The target is NAD(+) kinase from Opisthorchiidae, possibly a single domain of it: MLHQQLLRKGVDADWLLARHKIHNEKLSEFQQILRLKGLNVRVADRNSYTAEAIAWADMIFTAGGDGTFLMGASKIMDCRKLIIGLNTDPDFCIWRNRLRVSLLHNTSQQLRFTLLDKRKWVVQEWTSEKLDCPPEYILPSVIEREYPLVPQYARSTMVRTSLPLLALNEVFIGESVSARVSKYELGVDGVNLLRRKSSGMIVVTGTGSTSWYLQGTALSPHTVAEVLKVAKAVYVERDGERAEYRRHHGSTQSLSVINRLVEQTNPQNDHLENSVVREITERYNARLPFDPEDRRMAYVIFEPMSDGTDMEPSRGYASNLQVRSLMLDSHLVFDGARAFSFPYGSVAEFSIDPSDALCCIRLRNHS

The starting design is a 77-residue minibinder: MWEEMRRIRREIARILQEFYEEHPSVSDDDEEELVNRFAIRFADLYSRATGMSPDSALRLARSFFTFLYTLLRLLSR

Predicted starting complex, target first:
């Protein structure tokens, strides 16, 4: 993944233009003009867009598609920094909310941080005493009230660590070895939804709701068509049991929206049925992404294992989300690149705080 | 807290839109005055939204609007 250029603070701040479509002479001219105006410029590529370079910069300018911009943004932990991109989007300024994670864990557990850079795997051994945010003792009575997933026998030995990472898009939760079934307990806004077995789960922001989240929640037109065919059959059978009042005109019962939709999916009229099914599918899927500034997060459980008639949702929204690990070797993976160990019996608490949002400025590329 | 932040964020967006609309009619001799006017307004709100000190926010805002003016002029060529 190619990183974008960095800027520096005050009259020292700076930028670089879109590199793959911009002539080197134009880029050099822009840098020179900025330096003459007193701005300090550093240019970064994929290898030099490091935590040190980000810390140096007051402002970061990227020129590329939304994917490159969001990748650059995901590595900025300091909310005081400003990130700027070129775009044809009419909105100039978006404050993208981020996921804050606190880990409630046993005092004896060793927390590990891993950088998942595809070119390097770096394991950083990490103890609670070396955190930027040291662990805090939590009274058992507070744990009982605020962390319902923690069993009574564990309450007296727990500490809380605010993890030093914010997720711009998502946090993945699951077994470190992808072939293993992930096991965990889920609490949504104080409601314990019981144990889950799955391929893992994600917690997403509105910014993250257009990628992996969407793949896990979107419906295909084929699936929608098959559901509507089954719905027709169910309603036809039930109407047959009370059929004498199911007359056109003069019936005291009106046709339901479902009956009209099922009738429009008649196989003999595939062009009309296909266009209606596509419209229903597009309308349904268009409601799945949510605003980057929305104060809610969302969760998706991937490939849930059911013990029968499971009516528990596999996705939903939350203002506060808690996940208790029942996995011996699992991780919390922030934005697909940075992982913390998620020890057995610990609780990850997810929240969105408005002070954690990143100011993202998108400039129109006008002629 | 969420309501206060929403109001601040909307006002910052207005400031940016106004700068985008006003800068084409300003000569390069008047750049510093334009930048200073917008930087003062932006810095107050940005300081409140991010917790940045007022002096740091003003320095950042001046640099940002200098950068923005320069970029928009270059792209319009």
């Amino acid at each position: 993944m190619l990183h974008q250029q960095l800027l520096r603070k005050g009259v020292d701040a700076d930028w670089l233009l879109a590199r793959h479509k911009i002539h080197n002479e134009k880029l050099s001219e822009f840098q020179q003009i900025l330096r003459l105006k007193g701005l300090n410029v550093r240019v970064a590529d994929r290898n030099s867009y490091t935590a040190e370079a980000i810390a140096w910069a007051d402002m970061i300018f990227t020129a590329g598609g939304d994917g490159t911009f969001l990748m650059g943004a995901s590595k900025i932990m300091d909310c005081r920094k400003l990130i700027i991109g070129l775009n044809t989007d009419p909105d100039f300024c978006i404050w993208r909310n981020r996921l804050r994670v606190s880990l409630l864990h046993n005092t004896s557990q060793q927390l590990r941080f891993t950088l998942l850079d595809k070119r390097k795997w770096v394991v950083q051994e990490w103890t609670s005493e070396k955190l930027d945010c040291p662990p805090e003792y939590i009274l058992p009575s507070v744990i009982e009230r605020e962390y319902p997933l923690v069993p009574q026998y564990a309450r007296s030995t727990m500490v809380r660590t605010s993890l030093p990472l914010l997720a711009l898009n998502e946090v993945f939760i699951g077994e470190s070895v992808s072939a293993r079934v992930s096991k965990y307990e889920l609490g949504v806004d104080g409601v314990n939804l019981l144990r889950r077995k799955s391929s893992g789960m994600i917690v997403v922001t509105g910014t993250g709701s257009t990628s992996w989240y969407l793949q896990g929640t979107a419906l295909s037109p084929h699936t929608v068509a098959e559901v509507l065919k089954v719905a027709k059959a169910v309603y036809v059978e039930r109407d047959g049991e009370r059929a004498e009042y199911r007359r056109h005109h003069g019936s005291t019962q009106s046709l339901s929206v479902i009956n009209r939709l099922v009738e429009q999916t008649n196989p003999q009229n595939d062009h009309l049925e296909n266009s209606v099914v596509r419209e229903i599918t597009e309308r349904y899927n268009a409601r799945l992404p949510f605003d980057p500034e929305d104060r809610r997060m969302a969760y998706v459980i991937f490939e849930p294992m059911s013990d029968g008639t499971d009516m528990e949702p596999s996705r939903g929204y939350a203002s506060n989300l808690q996940v208790r690990s029942l996995m011996l070797d699992s991780h919390l993976v922030f934005d697909g690149a940075r992982a913390f160990s998620f020890p057995y019996g610990s609780v990850a608490e997810f929240s969105i705080d408005p002070s954690d949002a990143l100011c993202c400025i998108r400039l129109r590329n006008h002629s | 807290m969420w309501e206060e932040m929403r109001r601040i964020r909307r006002e910052i967006a207005r400031i940016l839109q106004e700068f985008y609309e006003e800068h084409p009619s300003v000569s390069d001799d008047d750049e510093e005055e334009l930048v200073n006017r917008f930087a003062i307004r932006f810095a107050d709100l940005y300081s409140r939204a991010t917790g940045m000190s007022p002096d740091s926010a003003l320095r950042l805002a001046r640099s940002f609007f200098t950068f923005l003016y320069t970029l928009l002029r270059l792209l319009s060529r």

The binder's first helix lies along target F92, C93, W95 and P354. Its third helix covers a hydrophobic patch that includes target W15, F30, L34 and F61, and its second reaches target K37, R80 and W95. All structures and binding outcomes here come from computation, and none has been measured. Each variant is built from the best design so far, the incumbent, and compared with it.

What happens with A to G at position 13, Y to K at 20 and L to V at 75? Binder Y20 rests against target F92, R364 and H366, hydrogen bonding to H366, while A13 and L75 only graze the target. Predicted affinity is essentially unchanged, and the incumbent stays. Binder K20 forms a salt bridge with target D91, which may offset the lost ring contacts. G13 and V75 remain peripheral.

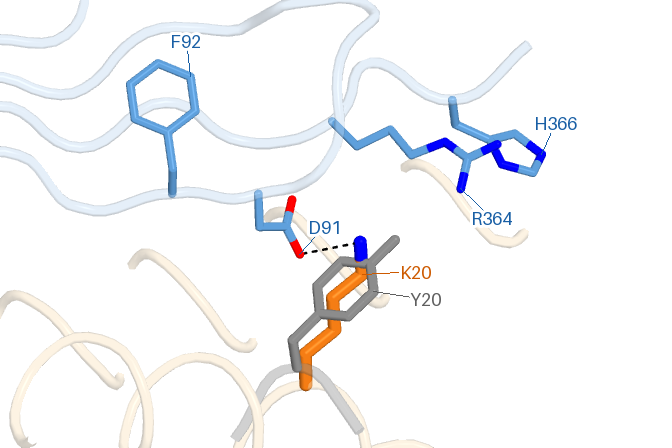
Y to K at position 20 near target D91, F92, R364 and H366, with the old side chain gray, the new one orange and target residues blue. Throughout, dashed lines are the polar contacts of just the one model drawn; the text goes by what most predictions agree on, which may be fewer bonds.

How does M to S at position 5 fare, given that the methionine leans on target P354? The substitution is predicted to be harmless but brings no gain. Serine hardly reaches the proline, and binder R9 picks up a salt bridge with target E293. The methionine's contact appears dispensable.

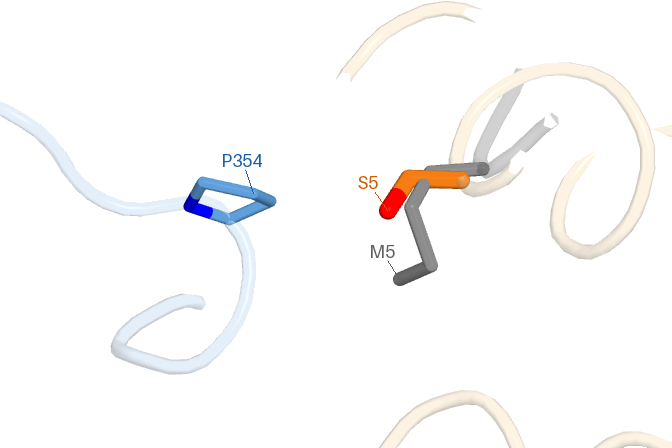
M to S at position 5, beside target P354.

What follows from R to W at position 9, Q to K at 17 and L to M at 71? Binder R9 lies on target W95 and hydrogen bonds to the P354 backbone. Binder Q17 touches target F92, and binder L71 meets target F30 and F61. The variant is far less likely to bind, by the model, and has no reliable placement. Tryptophan may be a poor substitute for a flexible, charged arginine, but the three effects cannot be separated.

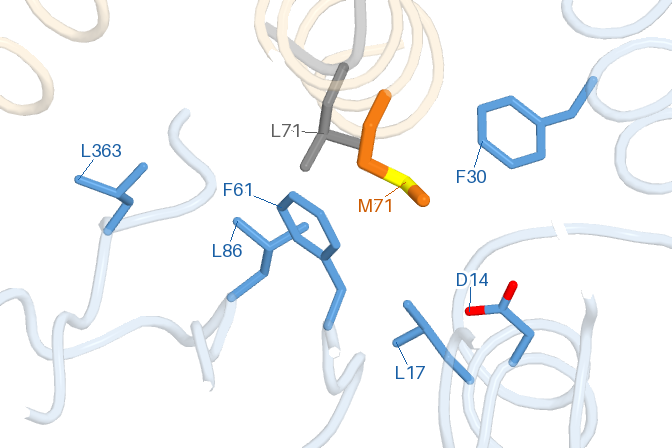
L to M at position 71, with target F30, F61, L86 and L363.

What about Y to E at position 20, R to N at 59 and F to M at 67? Binder Y20 contacts target F92, R364 and H366, and binder R59 brushes target V11. The ring of F67 sits among target W15, F30, L34 and F61. Predicted affinity holds about level, so the incumbent stands. Binder E20 pairs with target R364, N59 makes no lasting contact, and M67 meets target F30, L34 and I84. Flexible, nonpolar methionine can plausibly do much of the ring's job.

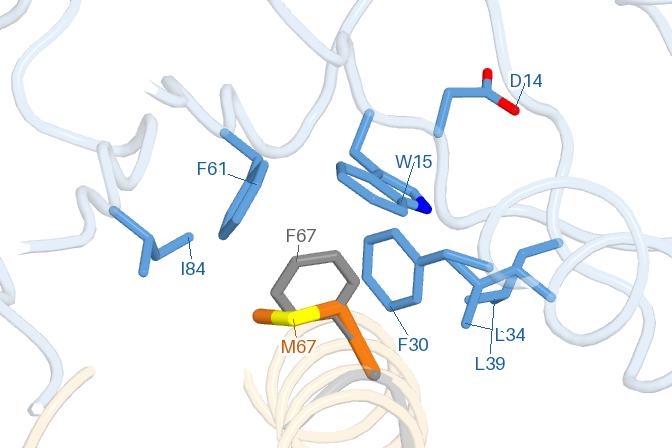
F to M at position 67, among target W15, F30, L34, F61 and I84.

Suppose the substitutions are F to D at position 67, T to W at 70 and L to F at 71: what then? All three original residues touch target F30, and binder T70 also meets target I33 and L34 and hydrogen bonds to K37. Predicted affinity decreases, and the model finds no dependable arrangement. Burying aspartate in a hydrophobic patch is a likely cost, though crowding by the new rings could also contribute.

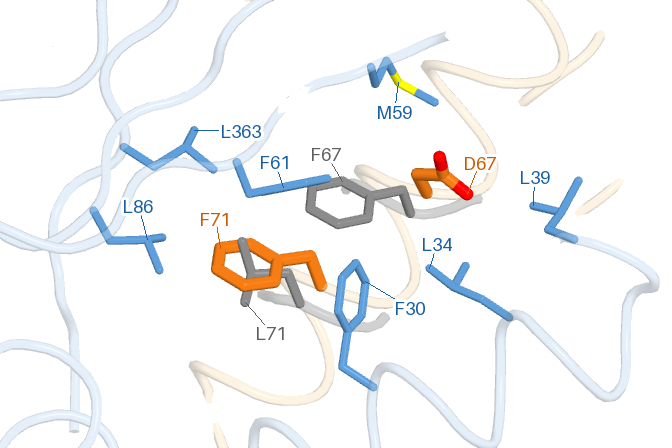
F to D at position 67 and L to F at 71, near target F30, L34 and F61.

What comes of W to R at position 2, T to S at 50 and F to G at 67? Binder W2 nestles against target N97, R295 and I352 through P354, binder T50 touches target W95, and binder F67 occupies the hydrophobic patch. The combination is predicted to be harmful. R2 and G67 make only glancing contacts, and S50 makes no steady one. Lost packing probably explains the decline, though no single position can be blamed.

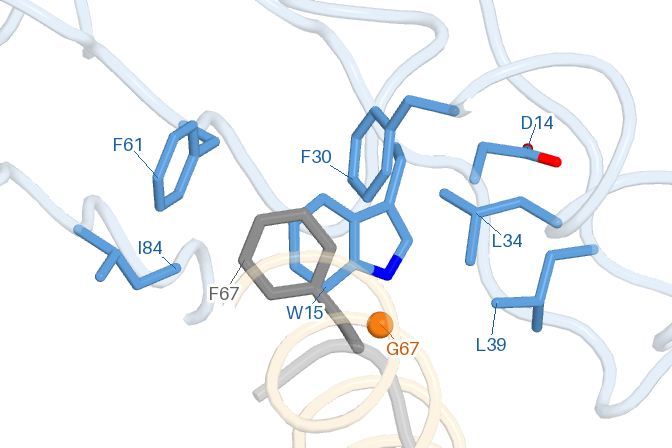
F to G at position 67, with target W15, F30, L34 and L39.

What does R to Y at position 9 do alone, replacing the arginine that meets target W95 and the P354 backbone? Predicted affinity decreases sharply, and the binder cannot be placed with confidence. This variant isolates position 9. Together with the earlier tryptophan variant, it suggests that a rigid ring fits badly where arginine can lie along target W95 and offer its polar tip to nearby oxygens.

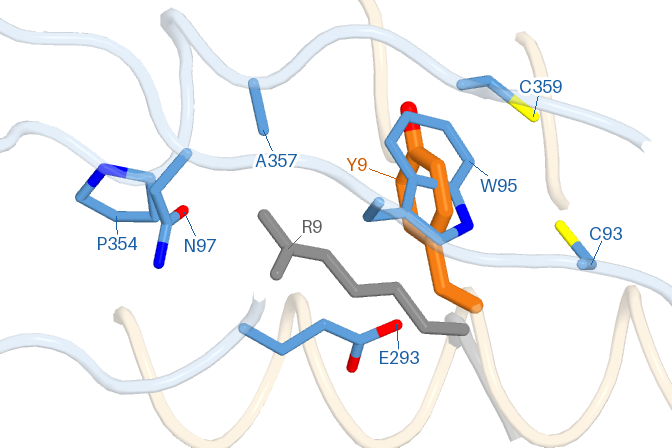
R to Y at position 9, with the variant overlaid on the earlier design's pose, near target W95, E293 and P354.

And if R to Y at position 9 comes with T to F at 70, where threonine touches target F30, I33 and L34 and hydrogen bonds to K37? The variant is less likely to bind than the incumbent, by the model, and its placement is again uncertain. The drop is smaller than with tyrosine alone, but without a trustworthy structure, contacts cannot explain that difference.

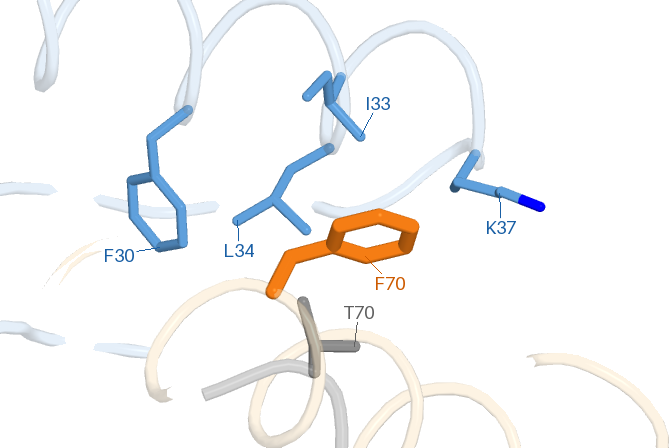
T to F at position 70, facing target F30, I33, L34 and K37.

What is the effect of M to K at position 1, L to E at 71 and L to Q at 75? Binder M1 touches target P354, binder L71 rests on target F30 and F61, and binder L75 skims target L86 and N365. Predicted affinity increases, and this variant becomes the incumbent. Binder K1 keeps the proline contact and adds a salt bridge to target D353. Binder Q75 settles against target H366, while E71 retains F30 but loses F61. The new contacts at the edges may outweigh that loss, although no substitution earns individual credit.

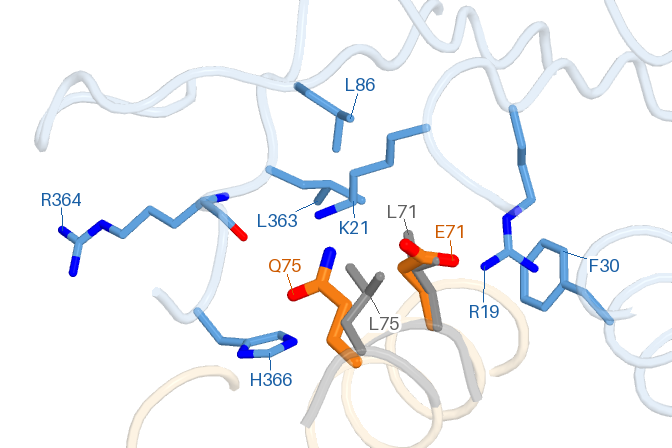
L to E at position 71 and L to Q at 75, near target F30, L86 and H366.

How does the new incumbent respond to Y to R at position 46? The tyrosine lies against target W95 and C359 and hydrogen bonds to the R80 backbone. The substitution is predicted to be harmful. Arginine bonds to the backbone of target C79 and R80 and touches L82, but gives up W95 and C359. Binder T50 also loses target W95, so the ring's packing seems worth more than the added polar contact.

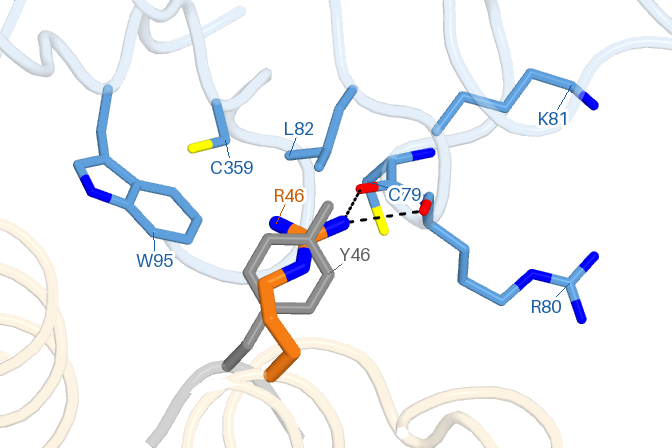
Y to R at position 46, with target C79, R80, L82, W95 and C359.

What happens with F to I at position 67, whose ring now touches target F30, L34, M59, F61 and I84? Predicted affinity decreases. Isoleucine keeps target L34 and F61 and adds L39, but loses the others. Since methionine was tolerated in an earlier combination, the likely problem is the short reach and branched shape of isoleucine.

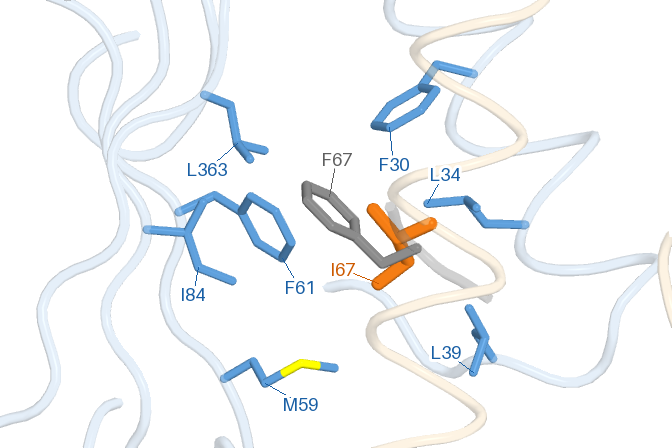
F to I at position 67, among target F30, L34, L39, M59, F61 and I84.

What about T to L at position 50 with L to Q at 74, where the original residues touch target W95 and F30, respectively? By the model, this variant is less likely to bind. Both contacts survive, and binder L50 adds target C79 and R80, while binder Y20 loses target F92. Glutamine may suit the F30 ring less well than leucine, but the contacts offer no clear explanation.

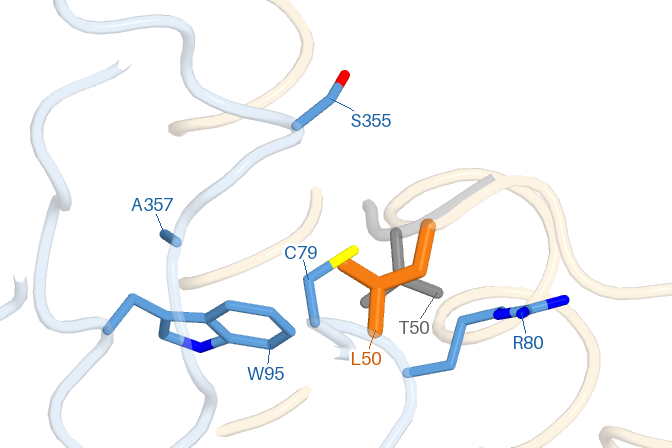
T to L at position 50, near target C79, R80 and W95.

What results from L to Y at position 68 with E to L at 71? Binder L68 touches target L363, and binder E71 touches target F30. Predicted affinity increases greatly, giving a new incumbent that also retains K1 and Q75. Binder Y68 keeps target L363 and hydrogen bonds to D91, while the restored L71 contacts target F30 and L363. Tyrosine probably suits this border between nonpolar and charged surface, and leucine avoids placing a charge against F30. Their shares of the gain are unknown.

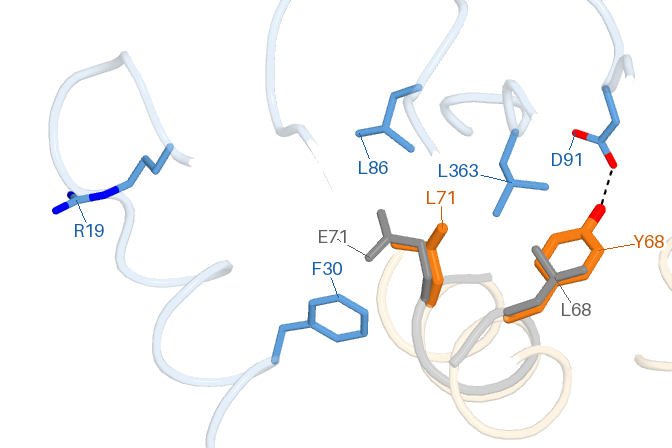
L to Y at position 68 and E to L at 71, with target F30, D91 and L363.

How do R to K at position 9, S to P at 63 and L to V at 71 fare together? Binder R9 now lies on target W95 and forms a salt bridge with E293. Binder S63 hydrogen bonds to target W15, and binder L71 spans target F30 and L363. The combination is predicted to be very harmful. Lysine keeps the salt bridge but leaves target W95, and valine loses target L363. Proline meets target L39 and M59 but gives up the hydrogen bond and may distort the helix. Any of these could contribute.

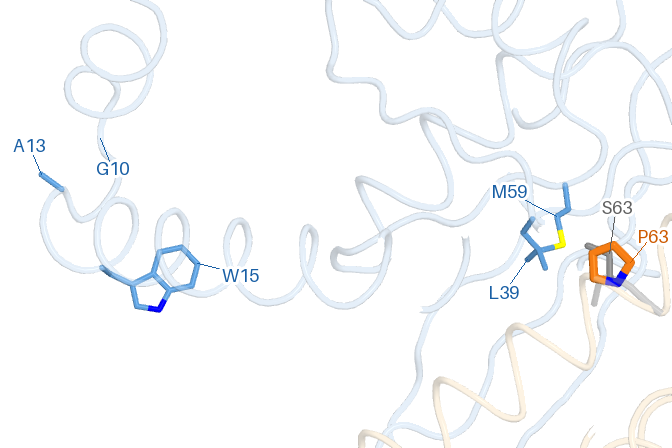
S to P at position 63, near target W15, L39 and M59.

What follows from M to E at position 52, F to M at 67 and T to G at 70? Binder M52 touches target R80, F67 fills the hydrophobic patch, and T70 packs beside it while hydrogen bonding to target K37. Predicted affinity decreases. Binder E52 and M67 keep the old partners, but G70 only brushes target I33 and K37. Losing the threonine's packing and hydrogen bond is a plausible cause, though it is not tested alone.

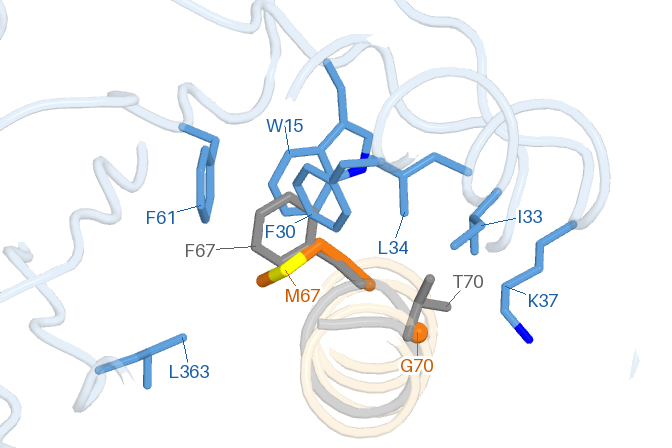
F to M at position 67 and T to G at 70, with target F30, I33, L34 and K37.

What does M to R at position 5 do, now that the methionine rests on target W95? The substitution is predicted to be helpful and is carried forward. Arginine keeps W95 and adds a hydrogen bond to the target's P354 backbone. Binder R6 and I8 also engage target E293 and W95, respectively, although some contacts with target R80 and D12 disappear. Serine brought no gain here earlier, so the advantage probably lies in combining length with a hydrogen-bonding tip.

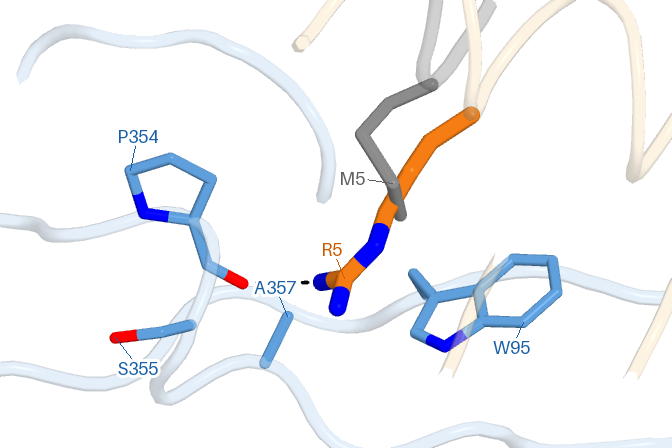
M to R at position 5, beside target W95 and P354.

This last incumbent is the best design overall, with a confidently modelled interface and predicted affinity far above the start. It carries M to K at position 1, M to R at 5, L to Y at 68 and L to Q at 75: KWEERRRIRREIARILQEFYEEHPSVSDDDEEELVNRFAIRFADLYSRATGMSPDSALRLARSFFTFYYTLLRLQSR

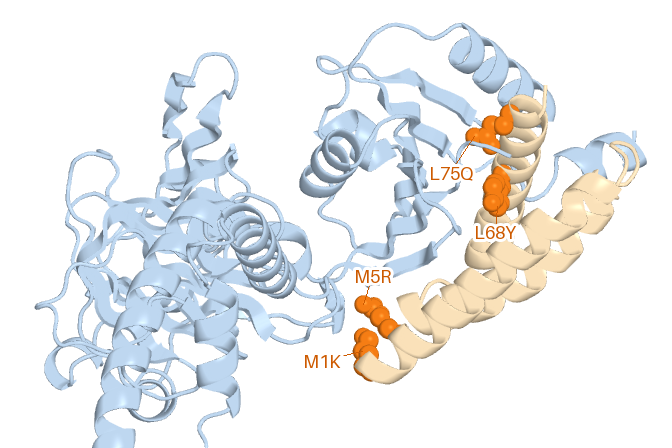
The final complex, with the target pale blue, the binder pale orange and the side chains that differ from the start shown as orange spheres.

The predictions favor a binder that covers both target W95 and the patch around target F30. At W95, they favor arginine at binder positions 5 and 9, long enough to lie against the ring while reaching the target's P354 backbone and E293, with tyrosine at 46 nearby. At the patch, they favor phenylalanine at binder position 67, though methionine can be tolerated, and tyrosine at 68 to bridge target L363 and D91, paired with leucine at 71.

With less certainty, because the evidence comes from combined substitutions, they favor keeping binder W2, S63, T70 and L74 and using lysine at 1 and glutamine at 75. Position 20 appears to accept either charge. The clearest things to avoid are an aromatic ring at position 9, arginine at 46 and isoleucine at 67. Aspartate or glycine at 67, proline at 63, and glycine or a bulky ring at 70 are also suspect, as they appear only in variants with lower predicted affinity.